# A Minibinder for the Single-Stranded DNA-Binding Protein of Acidithiobacillus

We begin with a proline. It sits in a loop between two strands of our target, the single-stranded DNA-binding protein of Acidithiobacillus, and presents a nonpolar ring flanked by serines. Across this loop and the neighbouring strands lies a helical minibinder of 84 residues. Everything we see here, structures and binding outcomes alike, is computed rather than measured.

Here is the target: MFSKNNAEVIGFLGNDPEVRYSPSGNGVANLRVATSERRKNKDGDYEDHTEWHAVVVLGKQVEHVAKLRKGAYILVEGRLQTRKWQDKEGADRYTTEIVANRVGFLEKKSATDADNEPASEEEGF

And here is the starting binder: GPPVIYYPGWPKSIKKKIDEFFDIFYEIVFGDDDDGDDDEENRDEAWALFDELMDFLEEAPNASEEEVDRIIDKYLNEIRRLRQ

Predicted structure:
Amino acid sequence: MFSKNNAEVIGFLGNDPEVRYSPSGNGVANLRVATSERRKNKDGDYEDHTEWHAVVVLGKQVEHVAKLRKGAYILVEGRLQTRKWQDKEGADRYTTEIVANRVGFLEKKSATDADNEPASEEEGF
Amino acid sequence: GPPVIYYPGWPKSIKKKIDEFFDIFYEIVFGDDDDGDDDEENRDEAWALFDELMDFLEEAPNASEEEVDRIIDKYLNEIRRLRQ
């Protein structure tokens, strides 16, 4: 039997990555990525609808993403995993995450490429 | 600032234990082997242990080396059991 589990999102970081390192430098990074789509309401006007995605980065790519900050524009490709955990009140909770295989840095500059161009950090893989 | 837990002054033996914990954590969570019936449950438990250990390490500057070593041993032994 064939199956496939692949997820790709392009969106913006909602906060700075939460990163933890071992003493030898192996890392775990947790990201929260927003994607938006335009939806037409019943008045015929378009509104944004935002979905939030939990992303986990392991291994060498952690240093790659650790420099990102809230608002960074990124591509994430990986697989979905759902994990069960208990909150402080003992209730079962479920979190679905993208376990990233690849994180790409995307950047949009202003339409003007003259003196008004903002500086940007382009740290990536 | 850099998002790392700083380990200055701790014995090499303690640092080695933390590295082993991370290695086993990676194996459980990131591994693509499906040899056990409990892979999903083991992954869930590994994340819980990781979160608890990270919470402890953030408070560790207030603890003695003996207490740190004992707590690290606890978490290391627990995650070792998940691999078995």

That proline is the target's Pro23. The binder meets the site with its opening loop and first two helices. Each candidate introduces mutations into the working design, meaning the best binder so far, and is compared with it.

## Around the target's Arg20 and Pro23

Take E58A. The binder's Glu58, on helix 2, forms a salt bridge with the target's Arg20. With E58A, the binder is predicted to grip the target far worse, so glutamate stays. No reliable pose emerges, but alanine has neither the charge nor the reach to pair with arginine, which suggests the bridge matters.

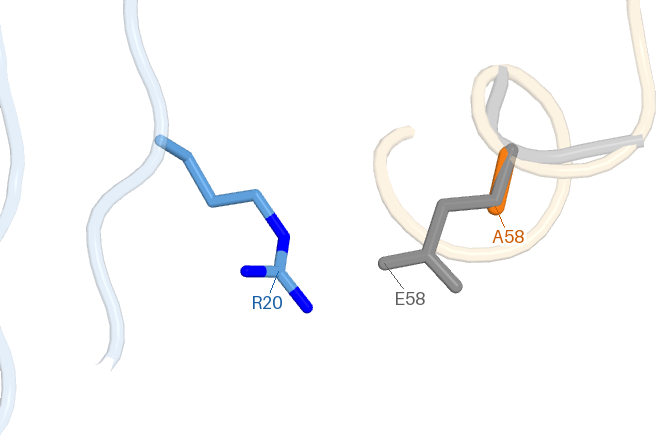
E58A beside the target's Arg20, overlaid on the earlier pose, with the old side chain gray, the new one orange and target residues blue. Here and below, any dashes link polar atoms that lie close in one sampled model; the text follows the consensus of the predictions, so the two can differ.

Next come F22P and R43T. The binder's Phe22, on helix 1, rests against the target's Tyr21, Ser22 and Val28, while Arg43, on helix 2, touches the target's Gln81. As a variant of the working design, this is a far weaker predicted binder, and we drop it. Its placement is uncertain. Proline removes an aromatic ring and probably disrupts the helix, although R43T may contribute.

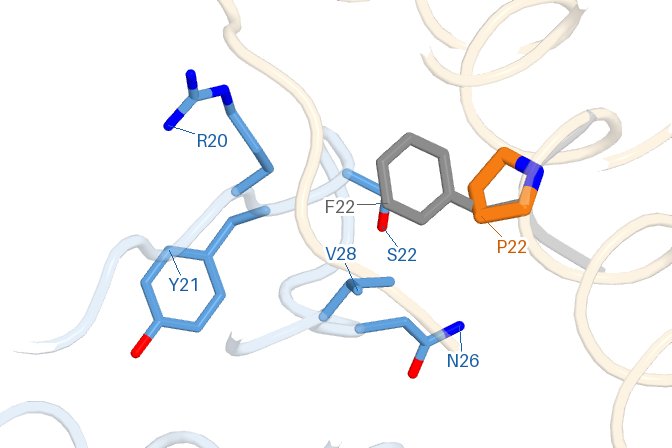
F22P on the earlier pose, among the target's Arg20, Tyr21, Ser22, Asn26 and Val28.

F50I changes a helix 2 phenylalanine that also leans on the target's Val28. Following F50I, the target is expected to be bound far worse, so we keep phenylalanine. There is no trustworthy pose to inspect. Isoleucine is still hydrophobic, so the ring's reach or flat shape may be what counts.

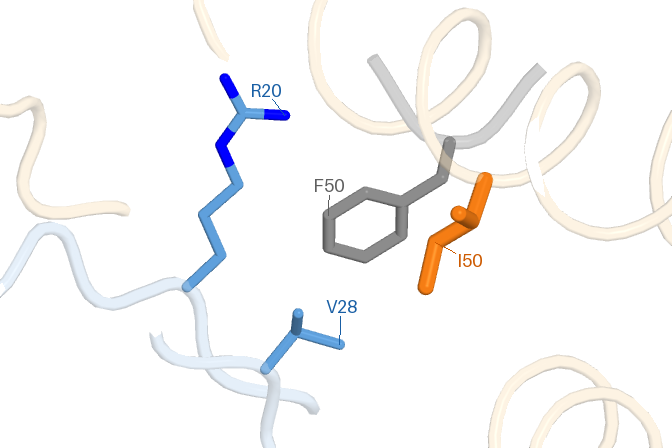
F50I with the target's Arg20 and Val28.

Now D19G. The binder's Asp19, on helix 1, lies against the target's Pro23 and hydrogen-bonds to its Ser22 and Ser24, including the Ser24 backbone. With D19G in place, computed binding is far weaker, and aspartate remains. The complex is poorly defined. Glycine cannot supply those side-chain bonds and tends to loosen helices, and either effect could be responsible.

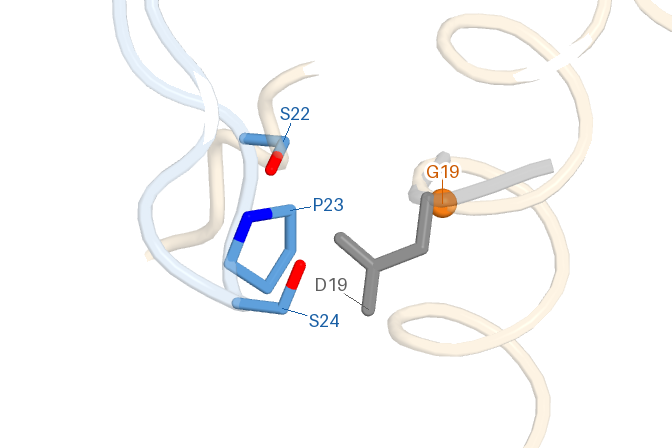
D19G on the earlier pose, beside the target's Ser22, Pro23 and Ser24.

## The target's Lys84 and the binder's opening loop

D44S takes us to helix 2, where Asp44 touches the target's Arg83 and Lys84 and hydrogen-bonds to the Lys84 backbone. With D44S, the binder is predicted to grip better, and this becomes the working design. Serine keeps the bond and the Lys84 contact, while the backbone of the binder's Phe30 gains a hydrogen bond to the target's Arg79. A compact polar group may suit this close approach better than a carboxylate, despite the positive charges nearby.

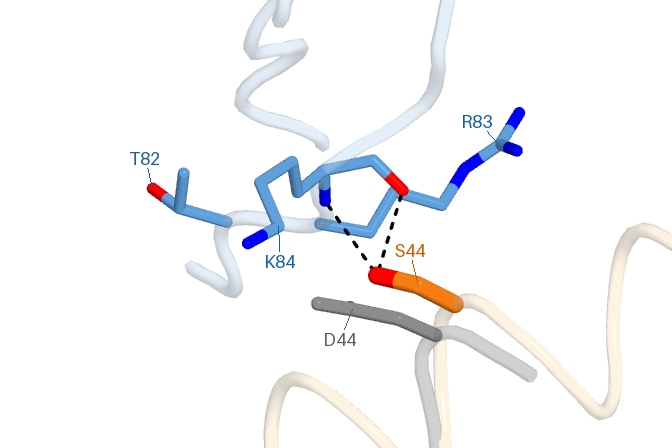
D44S facing the target's Thr82, Arg83 and Lys84.

Consider V4L, in the opening loop, with I71V, in helix 3. Neither old residue has a steady target contact in the working design. This variant is a stronger predicted binder, and both mutations go forward. Leu4 rests on the target's Arg20 and forms a backbone-to-backbone hydrogen bond with its Val19, while the binder's Val71 makes no lasting contact. That points toward leucine, though neither mutation is tested alone.

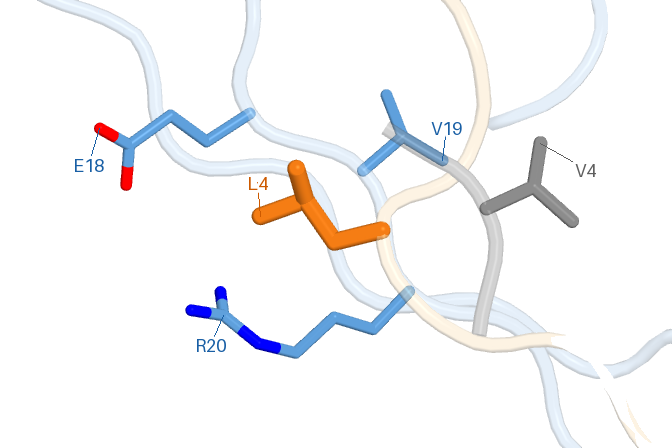
V4L near the target's Glu18, Val19 and Arg20, with the old binder overlaid on the new pose.

S44Q revisits the serine that sits by the target's Arg83 and bonds to its Lys84 backbone. Following S44Q, the target is expected to be bound far worse, so serine stays. No dependable pose results. Glutamine can form hydrogen bonds too, but it is longer than serine or aspartate and may not fit so near the strand.

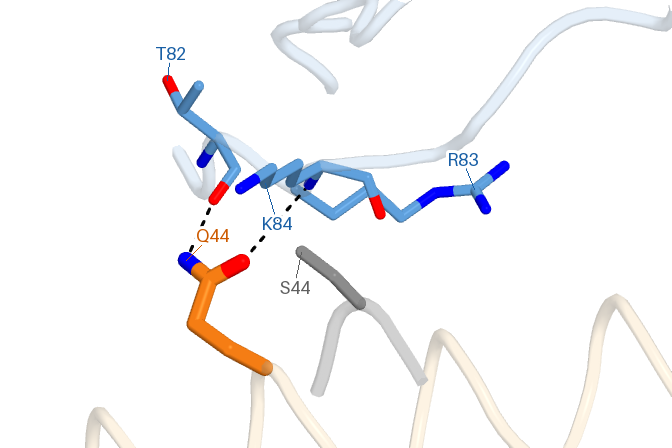
S44Q alongside the target's Thr82, Arg83 and Lys84.

Y7F and G31S both alter binder loops. Tyr7 lies along the target's Tyr21, Ser22 and Pro23, hydrogen-bonding to the Tyr21 backbone, and Gly31 grazes the target's Arg79. With both in place, modelled binding is weaker, and we keep neither. Phe7 retains only the Pro23 contact, and Ser31 has no steady partner. Losing the tyrosine hydroxyl is a plausible cause, as is losing glycine's flexibility.

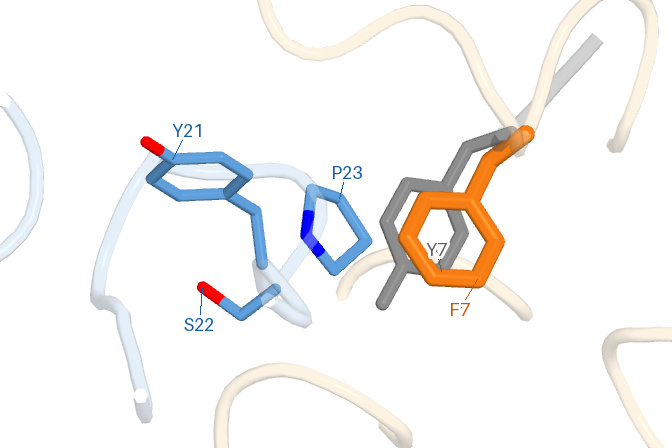
Y7F against the target's Tyr21, Ser22 and Pro23.

## From the target's Leu58 back to Pro23

Now Y26I, on helix 1. The tyrosine touches the target's Asn26, Leu58 and Gly59 and hydrogen-bonds to its backbone at Gly27 and Gly59. With Y26I, the predicted grip is better, giving us a new working design. Isoleucine gives up those bonds but still touches Asn26 and Leu58. Elsewhere, the binder's Asp23 gains a hydrogen bond to the target's Asn26, and the binder's Phe22 and Val29 meet the target's Arg20 and Leu58, respectively. Perhaps the whole helix settles more snugly.

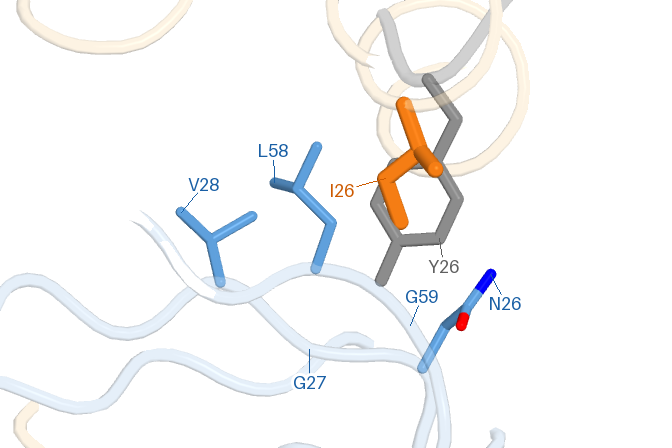
Y26I among the target's Asn26, Gly27, Val28, Leu58 and Gly59.

F22W and W47D change an aromatic on each contacting helix. Phe22 covers the target's Arg20 through Ser22 and Val28, and Trp47 lies on the target's Val56 and Arg83. As a variant of the working design, this is computed to be a far weaker binder, and we set it aside. Without a credible pose, we can only suspect crowding at position 22, lost packing at 47, or both.

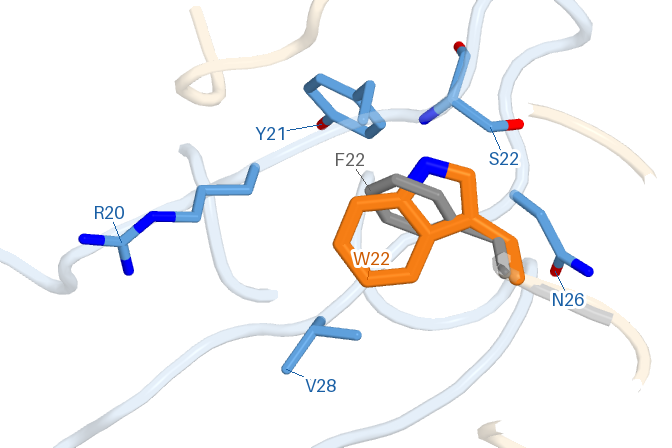
F22W on the earlier pose, with the target's Arg20, Tyr21, Ser22, Asn26 and Val28.

D19Y replaces the aspartate bonded to the target's Ser22 and Ser24, and R43Q replaces the arginine against its Gln81. Following these mutations, the target is predicted to be bound far worse, and neither is kept. The binder adopts a different pose, with Tyr19 hydrogen-bonding to the target's Arg79 and Gln43 to the target's Arg20. Together with D19G, this suggests that aspartate helps position the binder, though the second mutation clouds the comparison.

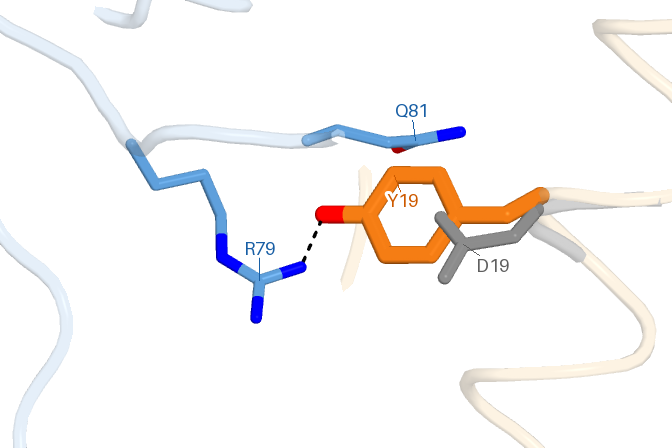
D19Y by the target's Arg79 and Gln81, with the old binder overlaid on the new pose.

Then we have L4P with E58L. Leu4 touches the target's Glu18 and Arg20 and pairs with its Val19 backbone, while Glu58 supplies the salt bridge to the target's Arg20. With the pair in place, predicted binding is far weaker, and the working design stands. Pro4 has no stable contact, Leu58 only brushes Arg20, and the binder's Gly1 and Pro3 lose contacts too. Proline lacks a backbone hydrogen to donate and leucine lacks a charge, so both could hurt.

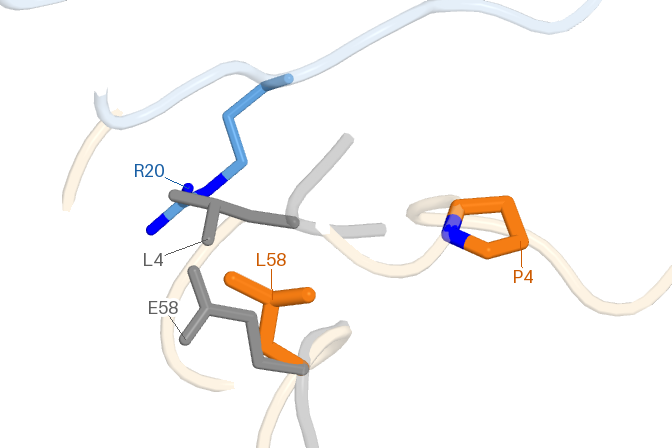
L4P and E58L around the target's Arg20, with the old binder overlaid on the new pose.

I18V shortens a helix 1 side chain resting on the target's Pro23. With I18V, the modelled grip is about the same, so isoleucine stays. Valine still reaches the proline, suggesting that the extra carbon adds little.

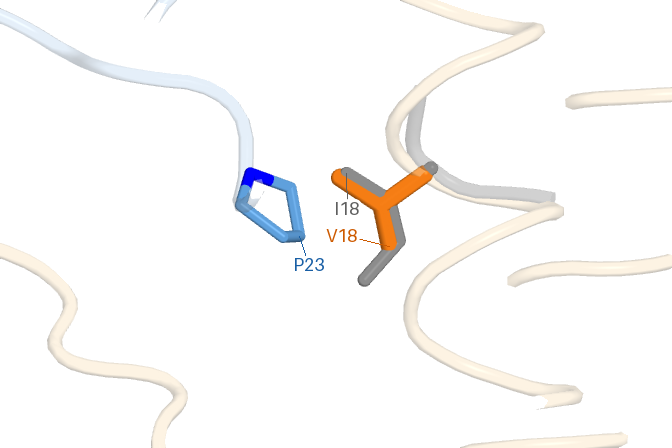
I18V next to the target's Pro23.

## Along the target's Arg79 to Lys84 and across the sheet

Here are K15L and E40F. Lys15, on helix 1, touches the target's Pro23, and Glu40, on helix 2, skims the target's Thr82, Arg83 and Lys84. This variant is predicted to be a stronger binder and becomes the working design.

Leu15 keeps the proline contact, and Phe40 settles against the target's Thr82, Arg83, Lys84 and Tyr94. The binder's opening loop also trades contacts, gaining them at Pro2 and Tyr6 while losing Pro3's packing and the backbone bonds of Gly1 and Leu4. The new ring plausibly covers an underused surface, but we cannot separate its effect from leucine's.

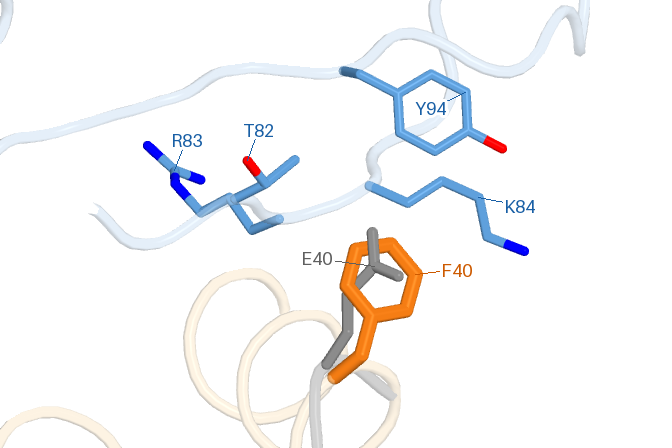
E40F with the target's Thr82, Arg83, Lys84 and Tyr94.

F25Q and S44A change the helix 1 ring on the target's Val28 and the serine bonded to its Lys84 backbone. Following these mutations, the target is expected to be bound far worse, so we discard both. Gln25 scarcely reaches the target's Leu58, and Ala44 only grazes the target's Thr82 through Lys84. The opening loop gains backbone bonds to the target's Tyr21, while other contacts disappear. Losing the ring, the hydroxyl or both probably outweighs those gains.

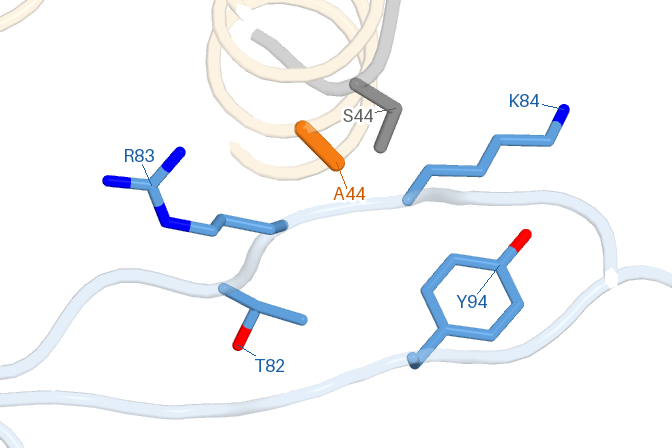
S44A near the target's Thr82, Arg83, Lys84 and Tyr94.

Take I26F with R43K. Ile26 touches the target's Asn26 and Leu58, while Arg43 meets the target's Gln81 and now bonds to its Thr82 backbone. With both in place, computed binding is about the same, and neither goes forward. Phe26 adds contacts with the target's Gly27 and Val28, Lys43 hardly reaches Gln81, and the opening loop shifts again. Gains and losses may cancel, or both mutations may be nearly neutral.

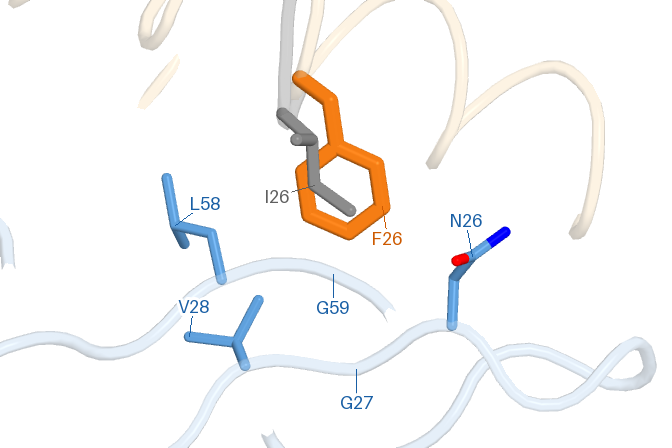
I26F among the target's Asn26, Gly27, Val28, Leu58 and Gly59.

D51N neutralizes a helix 2 aspartate in marginal contact with the target's Arg83. With D51N, the binder is predicted to grip about as well, and we retain aspartate. Asparagine's contact is just as faint, so this charge apparently contributes little.

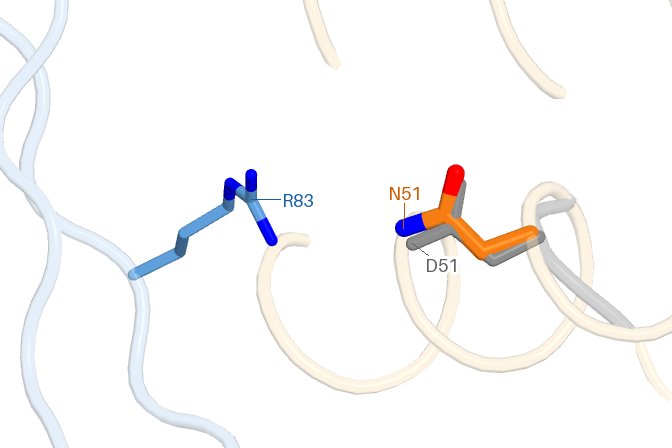
D51N beside the target's Arg83.

Now V29Q and D32K. Val29, on helix 1, touches the target's Leu58 and bonds through its own backbone to the target's Gln81, while the binder's loop residue Asp32 has no steady contact. This variant is modelled as an equally effective binder, leaving the working design unchanged. Gln29 keeps both contacts and adds a backbone bond to the target's Arg79 as the binder's Phe30 loses one, which may be an even exchange.

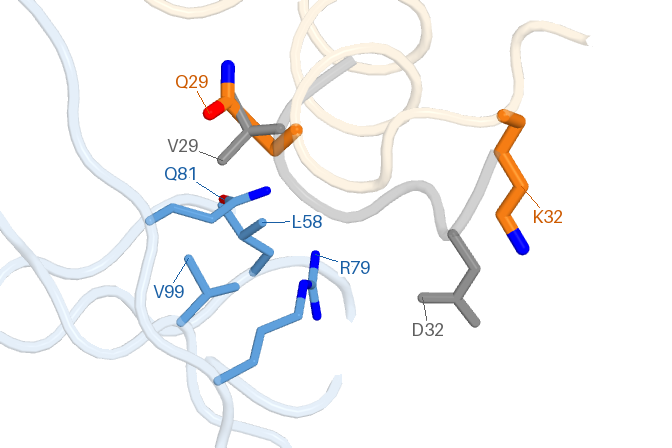
V29Q and D32K with the target's Leu58, Arg79, Gln81 and Val99.

D32K and D51N together replace that loop aspartate and the one grazing the target's Arg83. Following both, the target is expected to be bound about as well as before, and neither is adopted. Lys32 finds no regular partner and Asn51 remains peripheral, which probably explains the tolerance.

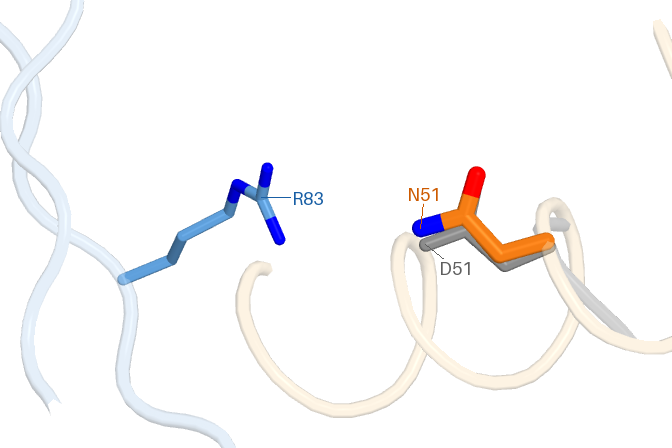
D51N shown with the target's Arg83.

## The whole interface

Our best design, then, is the one reached with K15L and E40F, which also carries V4L, Y26I, D44S and I71V. It is predicted to bind far better than the starting design, and its interface is modelled with confidence.

Its sequence is: GPPLIYYPGWPKSILKKIDEFFDIFIEIVFGDDDDGDDDFENRSEAWALFDELMDFLEEAPNASEEEVDRVIDKYLNEIRRLRQ

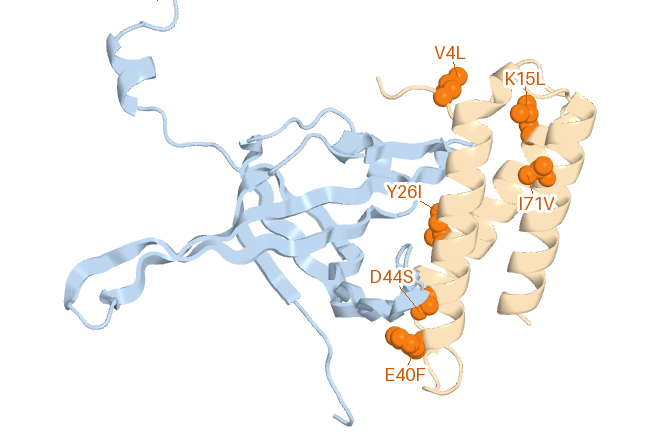
The final complex, with the target pale blue, the binder pale orange and side chains that differ from the start as orange spheres.

So what does this target want? Around its Pro23, the predictions favor a binder with aspartate at 19 to bond with the flanking serines, and nonpolar contact from 15 and 18, where position 18 accepts isoleucine or valine. They favor glutamate at binder position 58, opposite the target's Arg20.

Across the target's Val28, Val56 and Leu58, they favor a hydrophobic binder face. Phenylalanine at 50 has direct support, while the aromatics at 22, 25 and 47, like the loop tyrosine at 7, are supported by paired mutations. At 26, isoleucine is preferred to tyrosine, though phenylalanine appears acceptable alongside R43K. By the target's Lys84, they favor a small hydrogen-bonding serine at binder position 44, probably helped by an aromatic at 40.

The predictions argue against stripping the acids from binder positions 19 and 58, putting a long side chain at 44, placing proline within helix 1, or giving up the central aromatic rings. Charge changes at the peripheral positions 32 and 51 make little predicted difference, so those are places where a designer appears to have some freedom.